# A nanobody against UPF0200 protein DRJ40_00320

A surface that mixes charged and nonpolar groups sets a binder two tasks: it must cover the hydrocarbon, and it must leave each nearby charge with either water or a partner. This site on UPF0200 protein DRJ40_00320, from Thermoprotei, is such a surface. Leucines lie among basic and acidic side chains on helices, beside loops and a strand.

Target sequence: MKLVLLTGLPGSGKSLVAKLLSEYLRAPTVNMGDVVREEARRRGLPESREVLSNIAIELRKNYGSDAIAKLTYEYWLRKLEGRAEVVIVDGVRSWDEVNYFKQRFGDVLVVAVHASPRTRFRRLRERGRSDDPRSWIEFVKRDLAELSMGVGTVIALADYVITNEKNSLTELESKVRELAELIKHES

Starting nanobody (VHH): DVQLVESGGGLVQAGGSLRVSCAASGRTDSIYFMGWFRQAPGKEREFVAAIFWVRGKTYYADSVKGRFTISRDSAKNTVYLQMNSLKPEDTAVYYCAASLQYFPDGGPIPSQYNYWGQGTQVTVSS

The predicted pose of the binder on its target:
Amino acid sequence: MKLVLLTGLPGSGKSLVAKLLSEYLRAPTVNMGDVVREEARRRGLPESREVLSNIAIELRKNYGSDAIAKLTYEYWLRKLEGRAEVVIVDGVRSWDEVNYFKQRFGDVLVVAVHASPRTRFRRLRERGRSDDPRSWIEFVKRDLAELSMGVGTVIALADYVITNEKNSLTELESKVRELAELIKHES
Amino acid sequence: DVQLVESGGGLVQAGGSLRVSCAASGRTDSIYFMGWFRQAPGKEREFVAAIFWVRGKTYYADSVKGRFTISRDSAKNTVYLQMNSLKPEDTAVYYCAASLQYFPDGGPIPSQYNYWGQGTQVTVSS
Repeated sequence: MKLVLLTGLPGSGKSLVAKLLSEYLRAPTVNMGDVVREEARRRGLPESREVLSNIAIELRKNYGSDAIAKLTYEYWLRKLEGRAEVVIVDGVRSWDEVNYFKQRFGDVLVVAVHASPRTRFRRLRERGRSDDPRSWIEFVKRDLAELSMGVGTVIALADYVITNEKNSLTELESKVRELAELIKHES
Repeated sequence: DVQLVESGGGLVQAGGSLRVSCAASGRTDSIYFMGWFRQAPGKEREFVAAIFWVRGKTYYADSVKGRFTISRDSAKNTVYLQMNSLKPEDTAVYYCAASLQYFPDGGPIPSQYNYWGQGTQVTVSS
């Protein structure tokens, strides 16, 4: 089973790439960010930001820096072995997680989704979630928090990069389709 | 995390038409599928239709193909179900649902959906 690992900083359009790629490949998706929500649900805890953050810290303390990758395997990927030829794993944030998947599956492609900081800031402001930055200073702090998790290493060492700078779905679809054809020819 | 609000249900005569809608809010950028399920009294919740959120591939239960059309307004984060040629057996509570994962089969199973609306009653009189 081939894994396609998606990574990117907030506002890059990673979620949109995941959706397009999954449709083009007819590949199931798993979201690593939802592992912590699943753990909260299994414990009967609320899915608040504070609870999810505490669970994520606890998991890494108890099971290592690749804990979320291990639980992604146990909760979802194990069920797909022998049933899916390609699976998209959305939200890889550290090289330790990449290494876990490479050791477990062997056939792993790392894909980074990129947009400039100013474009990402504009997108997050237009989105306007309660946790989205309202100022440039808050935006930079959020980027630095993400980078402290190790996402910068994953982006820098990715096998493939999709740039998503313009607000053109047609252009992005073309780039994702090219990646999908590359994946199909390599499998 | 995602909130879903249905509207547009009601009473209609057999052969008539009705349009229900579902507005999504919250973490809508995480949605892969929006779908409609229905539940008649004493029956299990059954699949009606689904749409792939981004570019609109549609999936239908055989019982509604050719009569029902699912569509999306991306600007309003709203999904619609246009129900034509309605029959008494279409009488049910119609539920909007959202899935945060991709399923190659279009998500025809209730457990594939993470979020549900409260439902809207559709009644088709003979």

Numbering is sequential along each chain and follows no antibody scheme. All structures and effects here are computed, with each verdict resting on a predicted interface rather than an experiment. Each trial mutates the working design, the best nanobody so far, and is compared with it.

## 1. Asp29→Glu

Asp29, in the binding loop CDR1, forms salt bridges with target Arg127 and Arg129 and a backbone hydrogen bond to target Lys19. Lengthening it is predicted to be tolerated, without clear gain, and the mutation is not kept. Glutamate makes the same contacts, suggesting that the flexible arginines accommodate either acid. Elsewhere, binder Arg55 gains a hydrogen bond to target Tyr24.

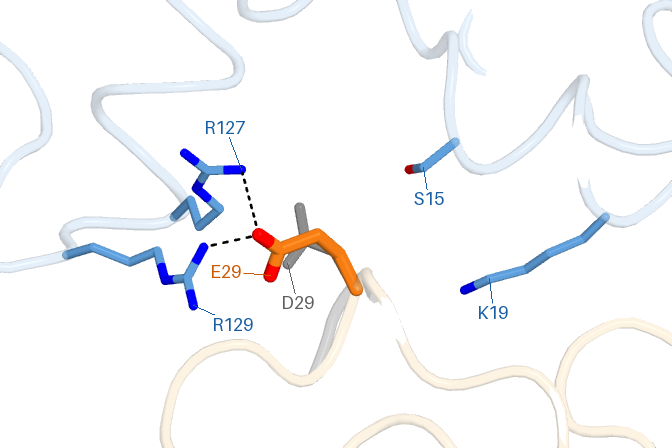
Asp29→Glu, with the old side chain gray, the new one orange, and target Ser15, Lys19, Arg127 and Arg129 blue. Only one of the repeated predictions is pictured each time, with dashes for its possible hydrogen bonds; the discussion ignores those that don't recur across predictions.

## 2. Ser30→Gly + Ile31→Val + Tyr32→Gly

In CDR1, Ser30 grazes target Lys19 and Arg129, Ile31 makes a backbone hydrogen bond to that lysine, and Tyr32 rests against target Lys19 and Thr29. The variant comes out far behind in the prediction, with no reliable binding geometry. Loss of the ring and the flexibility of two glycines could both contribute.

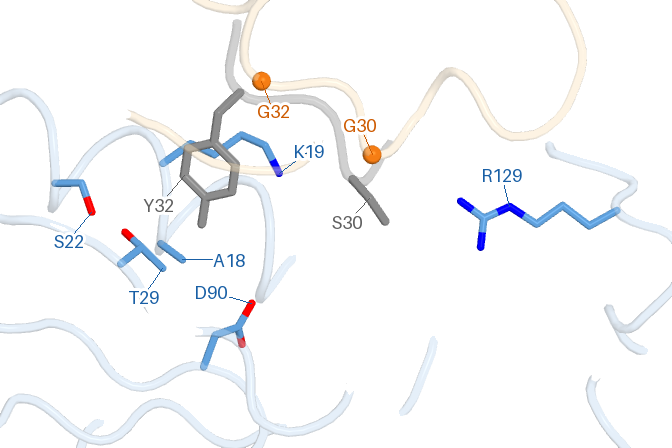
Tyr32→Gly and Ser30→Gly, with target Lys19, Thr29 and Arg129.

## 3. Gly26→Ala + Asp29→Tyr + Leu100→Ile

Gly26 in CDR1 brushes target Arg129, Asp29 pairs with target Arg127 and Arg129, and Leu100 in CDR3 just reaches target Asp34. Together the mutations are predicted to be severely damaging. No dependable complex emerges. The loss of the acid is a plausible cause, though it is not tested separately.

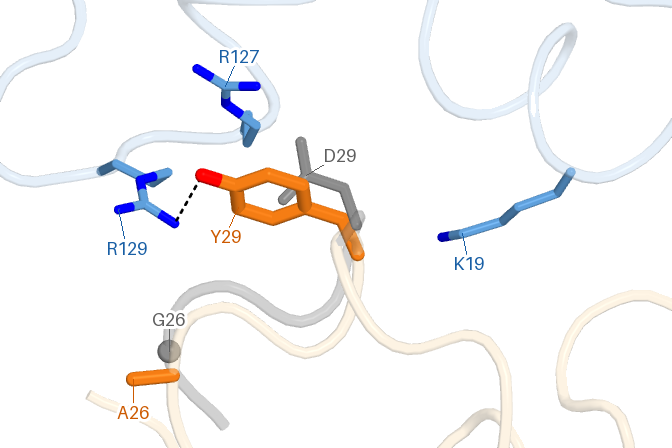
Asp29→Tyr and Gly26→Ala, with target Lys19, Arg127 and Arg129.

## 4. Phe52→Arg

Phe52 in CDR2 lies against target Lys19 and Glu23, one helical turn apart. This single mutation is predicted to diminish binding greatly, and the nanobody's placement becomes uncertain. The ring probably covers the hydrocarbon stems of these charged residues, whereas arginine would bring a positive charge beside the lysine.

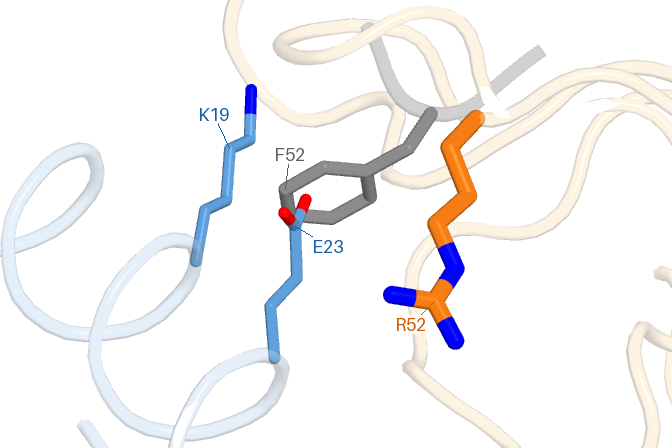
Phe52→Arg, with target Lys19 and Glu23.

## 5. Ile109→Leu

Ile109 in CDR3 has no persistent contact with the target. Its isomer is predicted to be tolerated, leaving the working design unchanged. Leucine also stays off the target, which may explain the indifference, although binder Gln101 gains a hydrogen bond to the backbone of target Thr29.

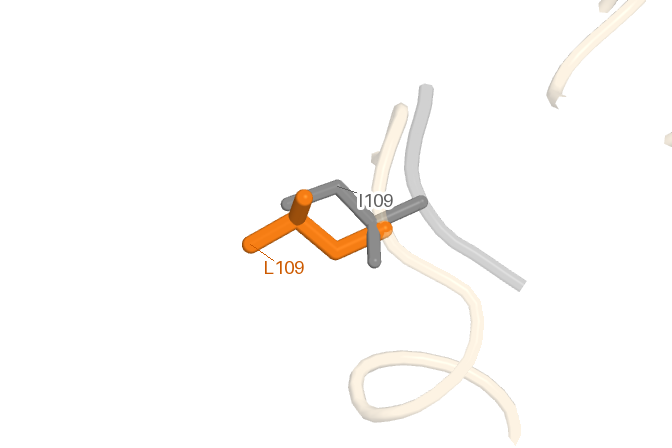
Ile109→Leu, with no target residue near enough to draw.

## 6. Asp29→Glu + Leu100→Gly + Gly107→Ile

Asp29 bridges to target Arg127 and Arg129. In CDR3, Leu100 skims target Asp34 and Gly107 has no regular partner. The combination is predicted to be advantageous and becomes the working design.

Glu29 preserves the salt bridges, neither new CDR3 residue holds a target contact, and binder Arg55 again hydrogen-bonds to target Tyr24. Asp29→Glu alone produced that bond without benefit, so the gain probably involves one or both CDR3 mutations. The contacts do not explain how.

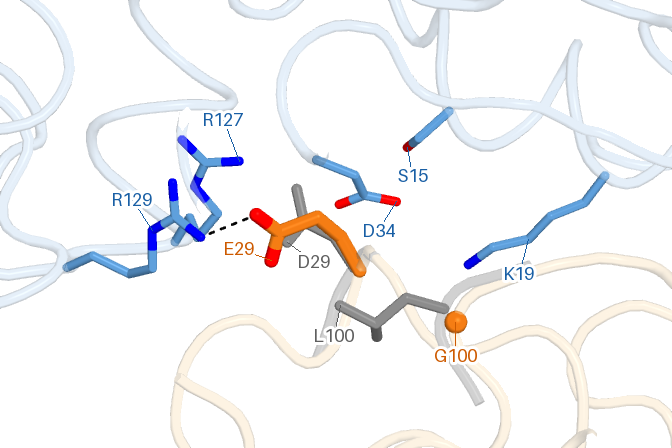
Asp29→Glu and Leu100→Gly, with target Lys19, Asp34, Arg127 and Arg129.

## 7. Phe52→Trp + Tyr102→Gly + Asp105→Lys

Phe52 covers target Lys19 and Glu23. Tyr102 in CDR3 nestles among target Ser22, Glu23, Arg26, Ala27 and Thr29, with backbone hydrogen bonding to the threonine, while binder Asp105 makes no lasting contact. In the prediction this variant falls far behind and has no settled placement. Removing so widely engaged a tyrosine is likely costly, but the other mutations may share the blame.

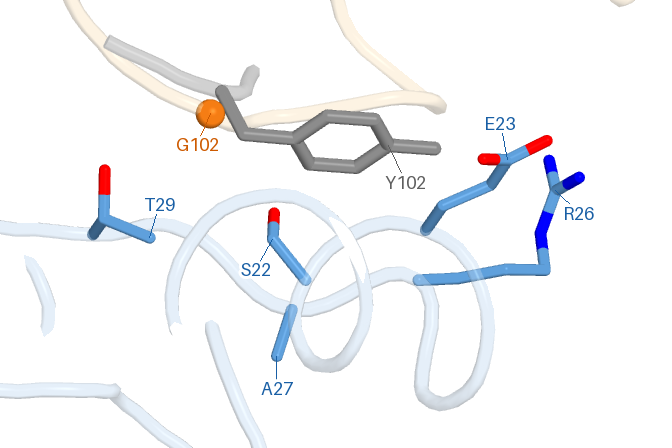
Tyr102→Gly, with target Ser22, Glu23, Arg26, Ala27 and Thr29.

## 8. Arg55→Lys + Lys57→Arg + Pro104→Val

Arg55 in CDR2 stretches over target Leu20, Glu23 and Tyr24, pairing with the glutamate and hydrogen-bonding to the tyrosine, near the like charge of target Arg177. Binder Lys57 grazes the same glutamate, and Pro104 in CDR3 meets target Arg26 and Pro28. The set is predicted to be strongly damaging.

Lys55 makes only a salt bridge to target Glu173. Arg57 pairs with target Glu23 but approaches the positive target Arg26, and Val104 sits against target Ala27 and Pro28. Conserving charge is evidently insufficient, perhaps because the packing of Arg55 or the rigidity of Pro104 is lost.

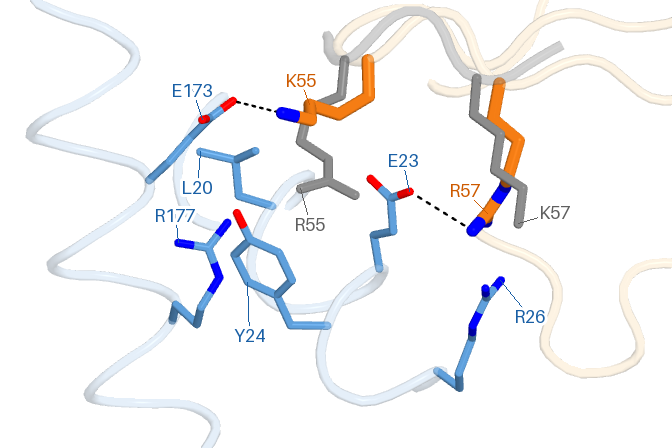
Arg55→Lys and Lys57→Arg, with target Leu20, Glu23, Tyr24, Arg26, Glu173 and Arg177.

## 9. Tyr32→His + Val54→Phe + Tyr102→Gly

Both tyrosines contact target Thr29 among other residues, and Val54 in CDR2 fits against target Leu16, Lys19 and Leu20. These mutations are predicted to diminish binding sharply, leaving no trustworthy geometry. Lost aromatic packing and crowding at position 54 are both possible reasons.

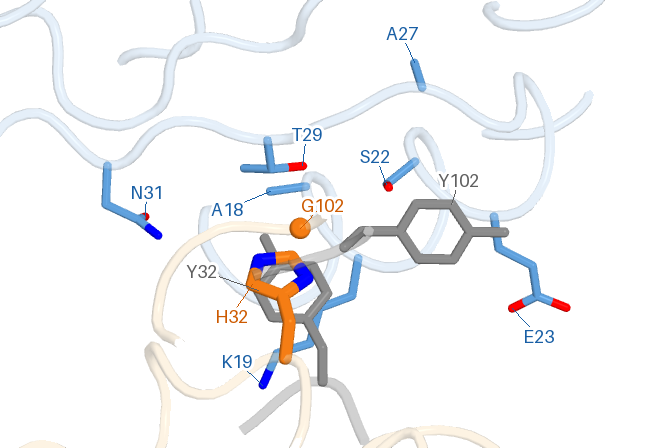
Tyr102→Gly and Tyr32→His, with target Lys19, Ser22, Glu23 and Thr29.

## 10. Gln101→Ser

Gln101 in CDR3 lightly touches target Thr29, Val30, Asn31 and Asp34. Serine comes out ahead in the prediction and joins the working design. It retains only a glancing contact with target Thr29. No new bond accounts for the gain, but a short side chain may fit more easily beside binder Tyr102.

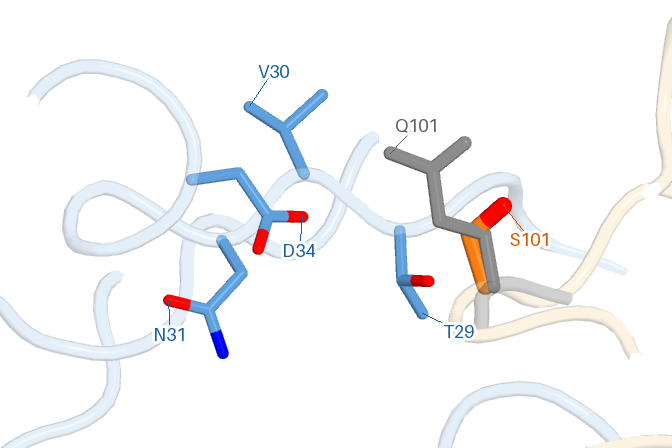
Gln101→Ser, with target Thr29, Val30, Asn31 and Asp34.

## 11. Glu29→Trp + Phe52→Asn + Val54→Glu

Glu29 pairs with target Arg127 and Arg129, while Phe52 and Val54 cover the helix around target Lys19. The changes are predicted to be highly damaging, and the complex cannot be modelled with confidence. The chemistry seems mismatched twice over: an acid leaves the arginines, and polar groups replace nonpolar packing.

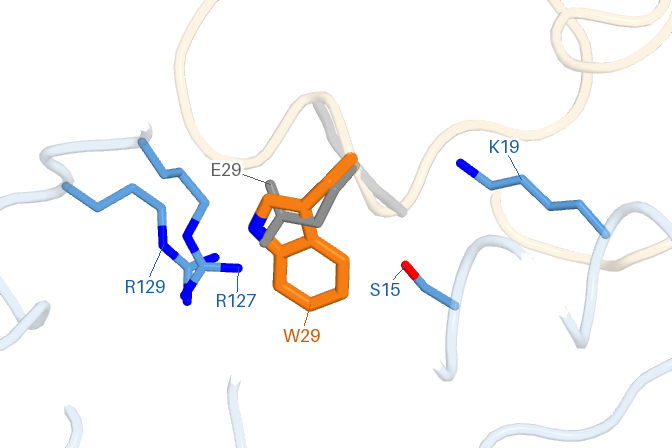
Glu29→Trp laid onto the earlier design's pose, with target Lys19, Arg127 and Arg129.

## 12. Phe103→Trp

Phe103 in CDR3 has no consistent target partner. The larger ring comes out behind in the prediction, even though it reaches target Pro28 and Leu80. The added contact does not explain the loss, though accommodating the indole might strain the loop.

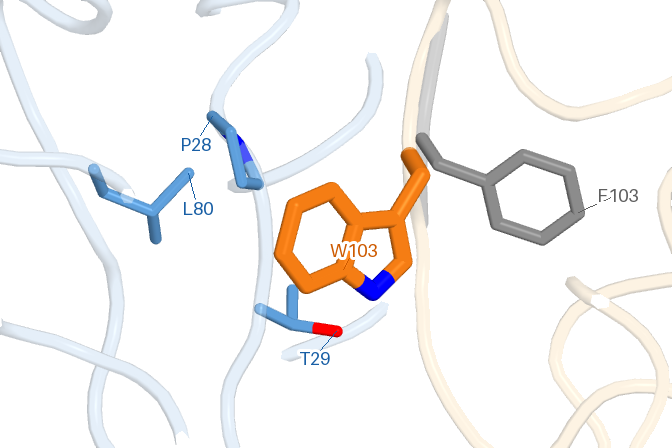
Phe103→Trp, with target Pro28, Thr29 and Leu80.

## 13. Pro104→Arg

Pro104 now leans on target Arg26. Arginine here is predicted to diminish binding greatly. It still lies against that target residue, but brings two positive charges together. Repulsion and the loss of proline's backbone restraint are the likely costs.

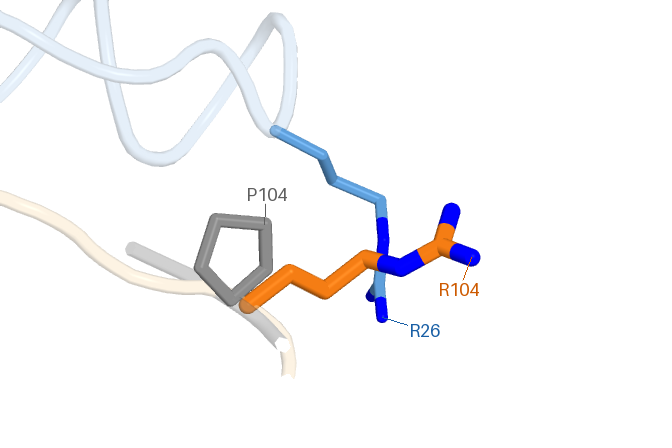
Pro104→Arg, with target Arg26.

## 14. Phe52→Lys

Phe52 still spans target Lys19 and Glu23. Lysine finishes far behind in the prediction, with no reliable docking. As with arginine, a possible salt bridge to the glutamate appears to be a poor exchange for a neutral ring.

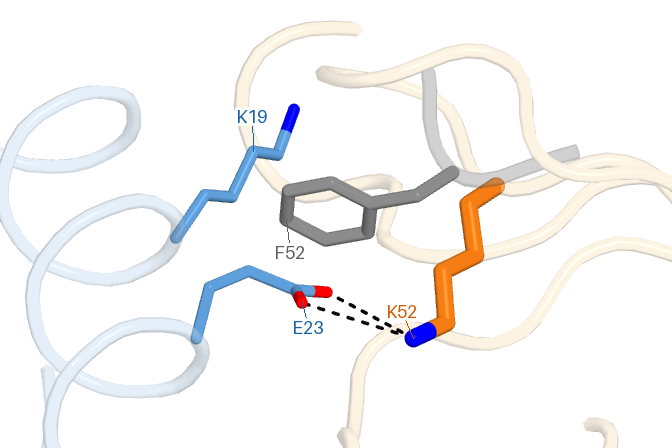
Phe52→Lys, with target Lys19 and Glu23.

## 15. Glu29→Pro + Phe52→Arg + Val54→Trp

Glu29 engages target Arg127 and Arg129, Phe52 covers target Lys19 and Glu23, and Val54 reaches target Leu16 and Leu20. Replacing all three is predicted to be severely damaging and leaves the binding mode unresolved. Phe52→Arg was very costly alone, so little can be inferred about its companions.

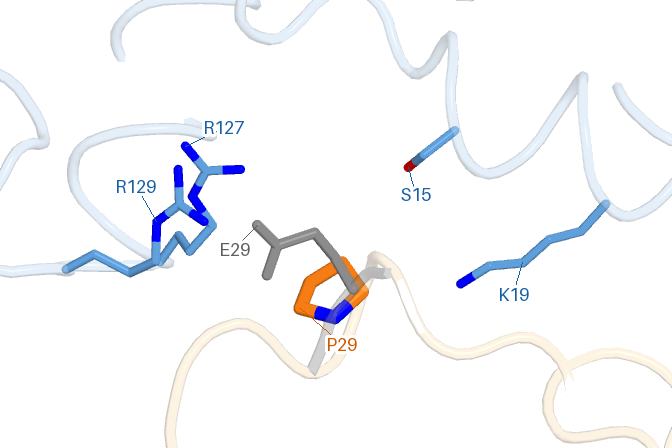
Glu29→Pro laid onto the earlier design's pose, with target Lys19, Arg127 and Arg129.

## 16. Tyr32→Leu

Tyr32 rests on target Lys19 and Thr29. With leucine, the design drops far behind in the prediction and lacks a convincing placement. Hydrophobicity alone seems inadequate here, and the tyrosine's flat face, reach or hydroxyl may be needed.

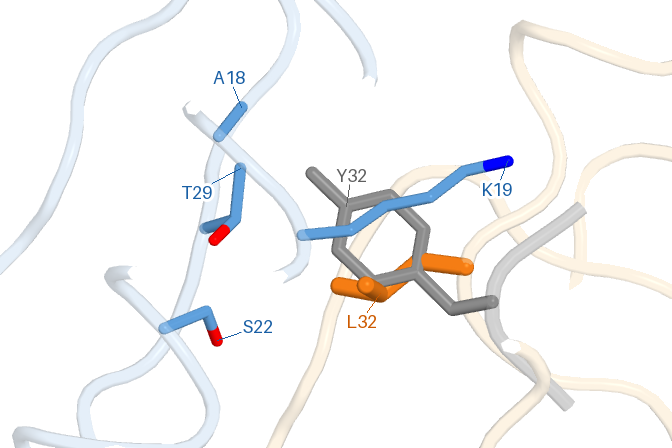
Tyr32→Leu, with target Ala18, Lys19, Ser22 and Thr29.

## 17. Phe33→Tyr + Ser101→Ile + Phe103→Tyr

Neither Phe33 in CDR1 nor Phe103 maintains a target contact, and Ser101 only brushes target Thr29. The trio is predicted to be very damaging, with no well-defined complex. The old contacts do not explain this, but added bulk or hydroxyl groups might disturb the loops.

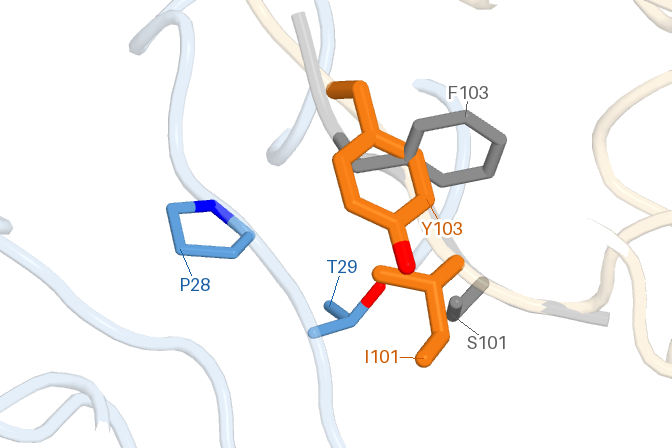
Phe103→Tyr and Ser101→Ile, with target Pro28 and Thr29.

## The resulting design

The best design carries Asp29→Glu + Leu100→Gly + Gly107→Ile from trial 6 and Gln101→Ser from trial 10. It comes out far ahead of the start in the prediction, and its interface is modelled with moderate confidence.

Final sequence: DVQLVESGGGLVQAGGSLRVSCAASGRTESIYFMGWFRQAPGKEREFVAAIFWVRGKTYYADSVKGRFTISRDSAKNTVYLQMNSLKPEDTAVYYCAASGSYFPDGIPIPSQYNYWGQGTQVTVSS

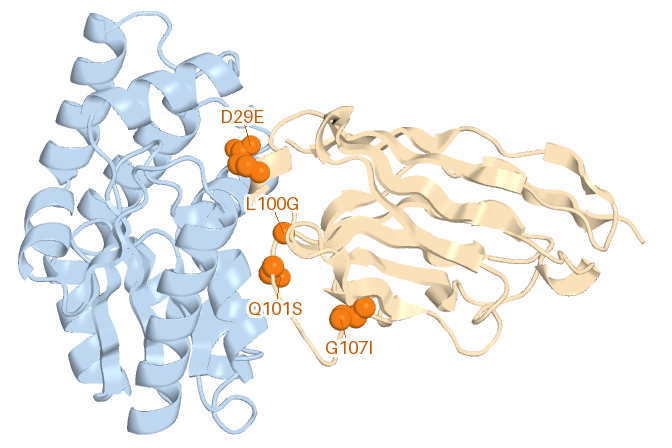
The final complex, with the target pale blue, the binder pale orange, and side chains that differ from the start as orange spheres.

## What this target wants

The predictions favor aromatic rings around target Lys19, with single mutations supporting binder Tyr32 and Phe52. They also favor Pro104 over arginine against target Arg26.

The other preferences rest on modelled contacts and combined mutations. They are an acid of either length at binder position 29 for target Arg127 and Arg129, a compact nonpolar Val54 by the target's leucines, Arg55 for both packing and salt bridges, and Tyr102 against target Thr29.

The predicted gains arise at the margins of this core, with serine at 101 and the combination containing Gly100 and Ile107. The predictions disfavor positive charge at 52 or 104, leucine at 32, tryptophan at 103, and combinations that strip away the contacting tyrosines.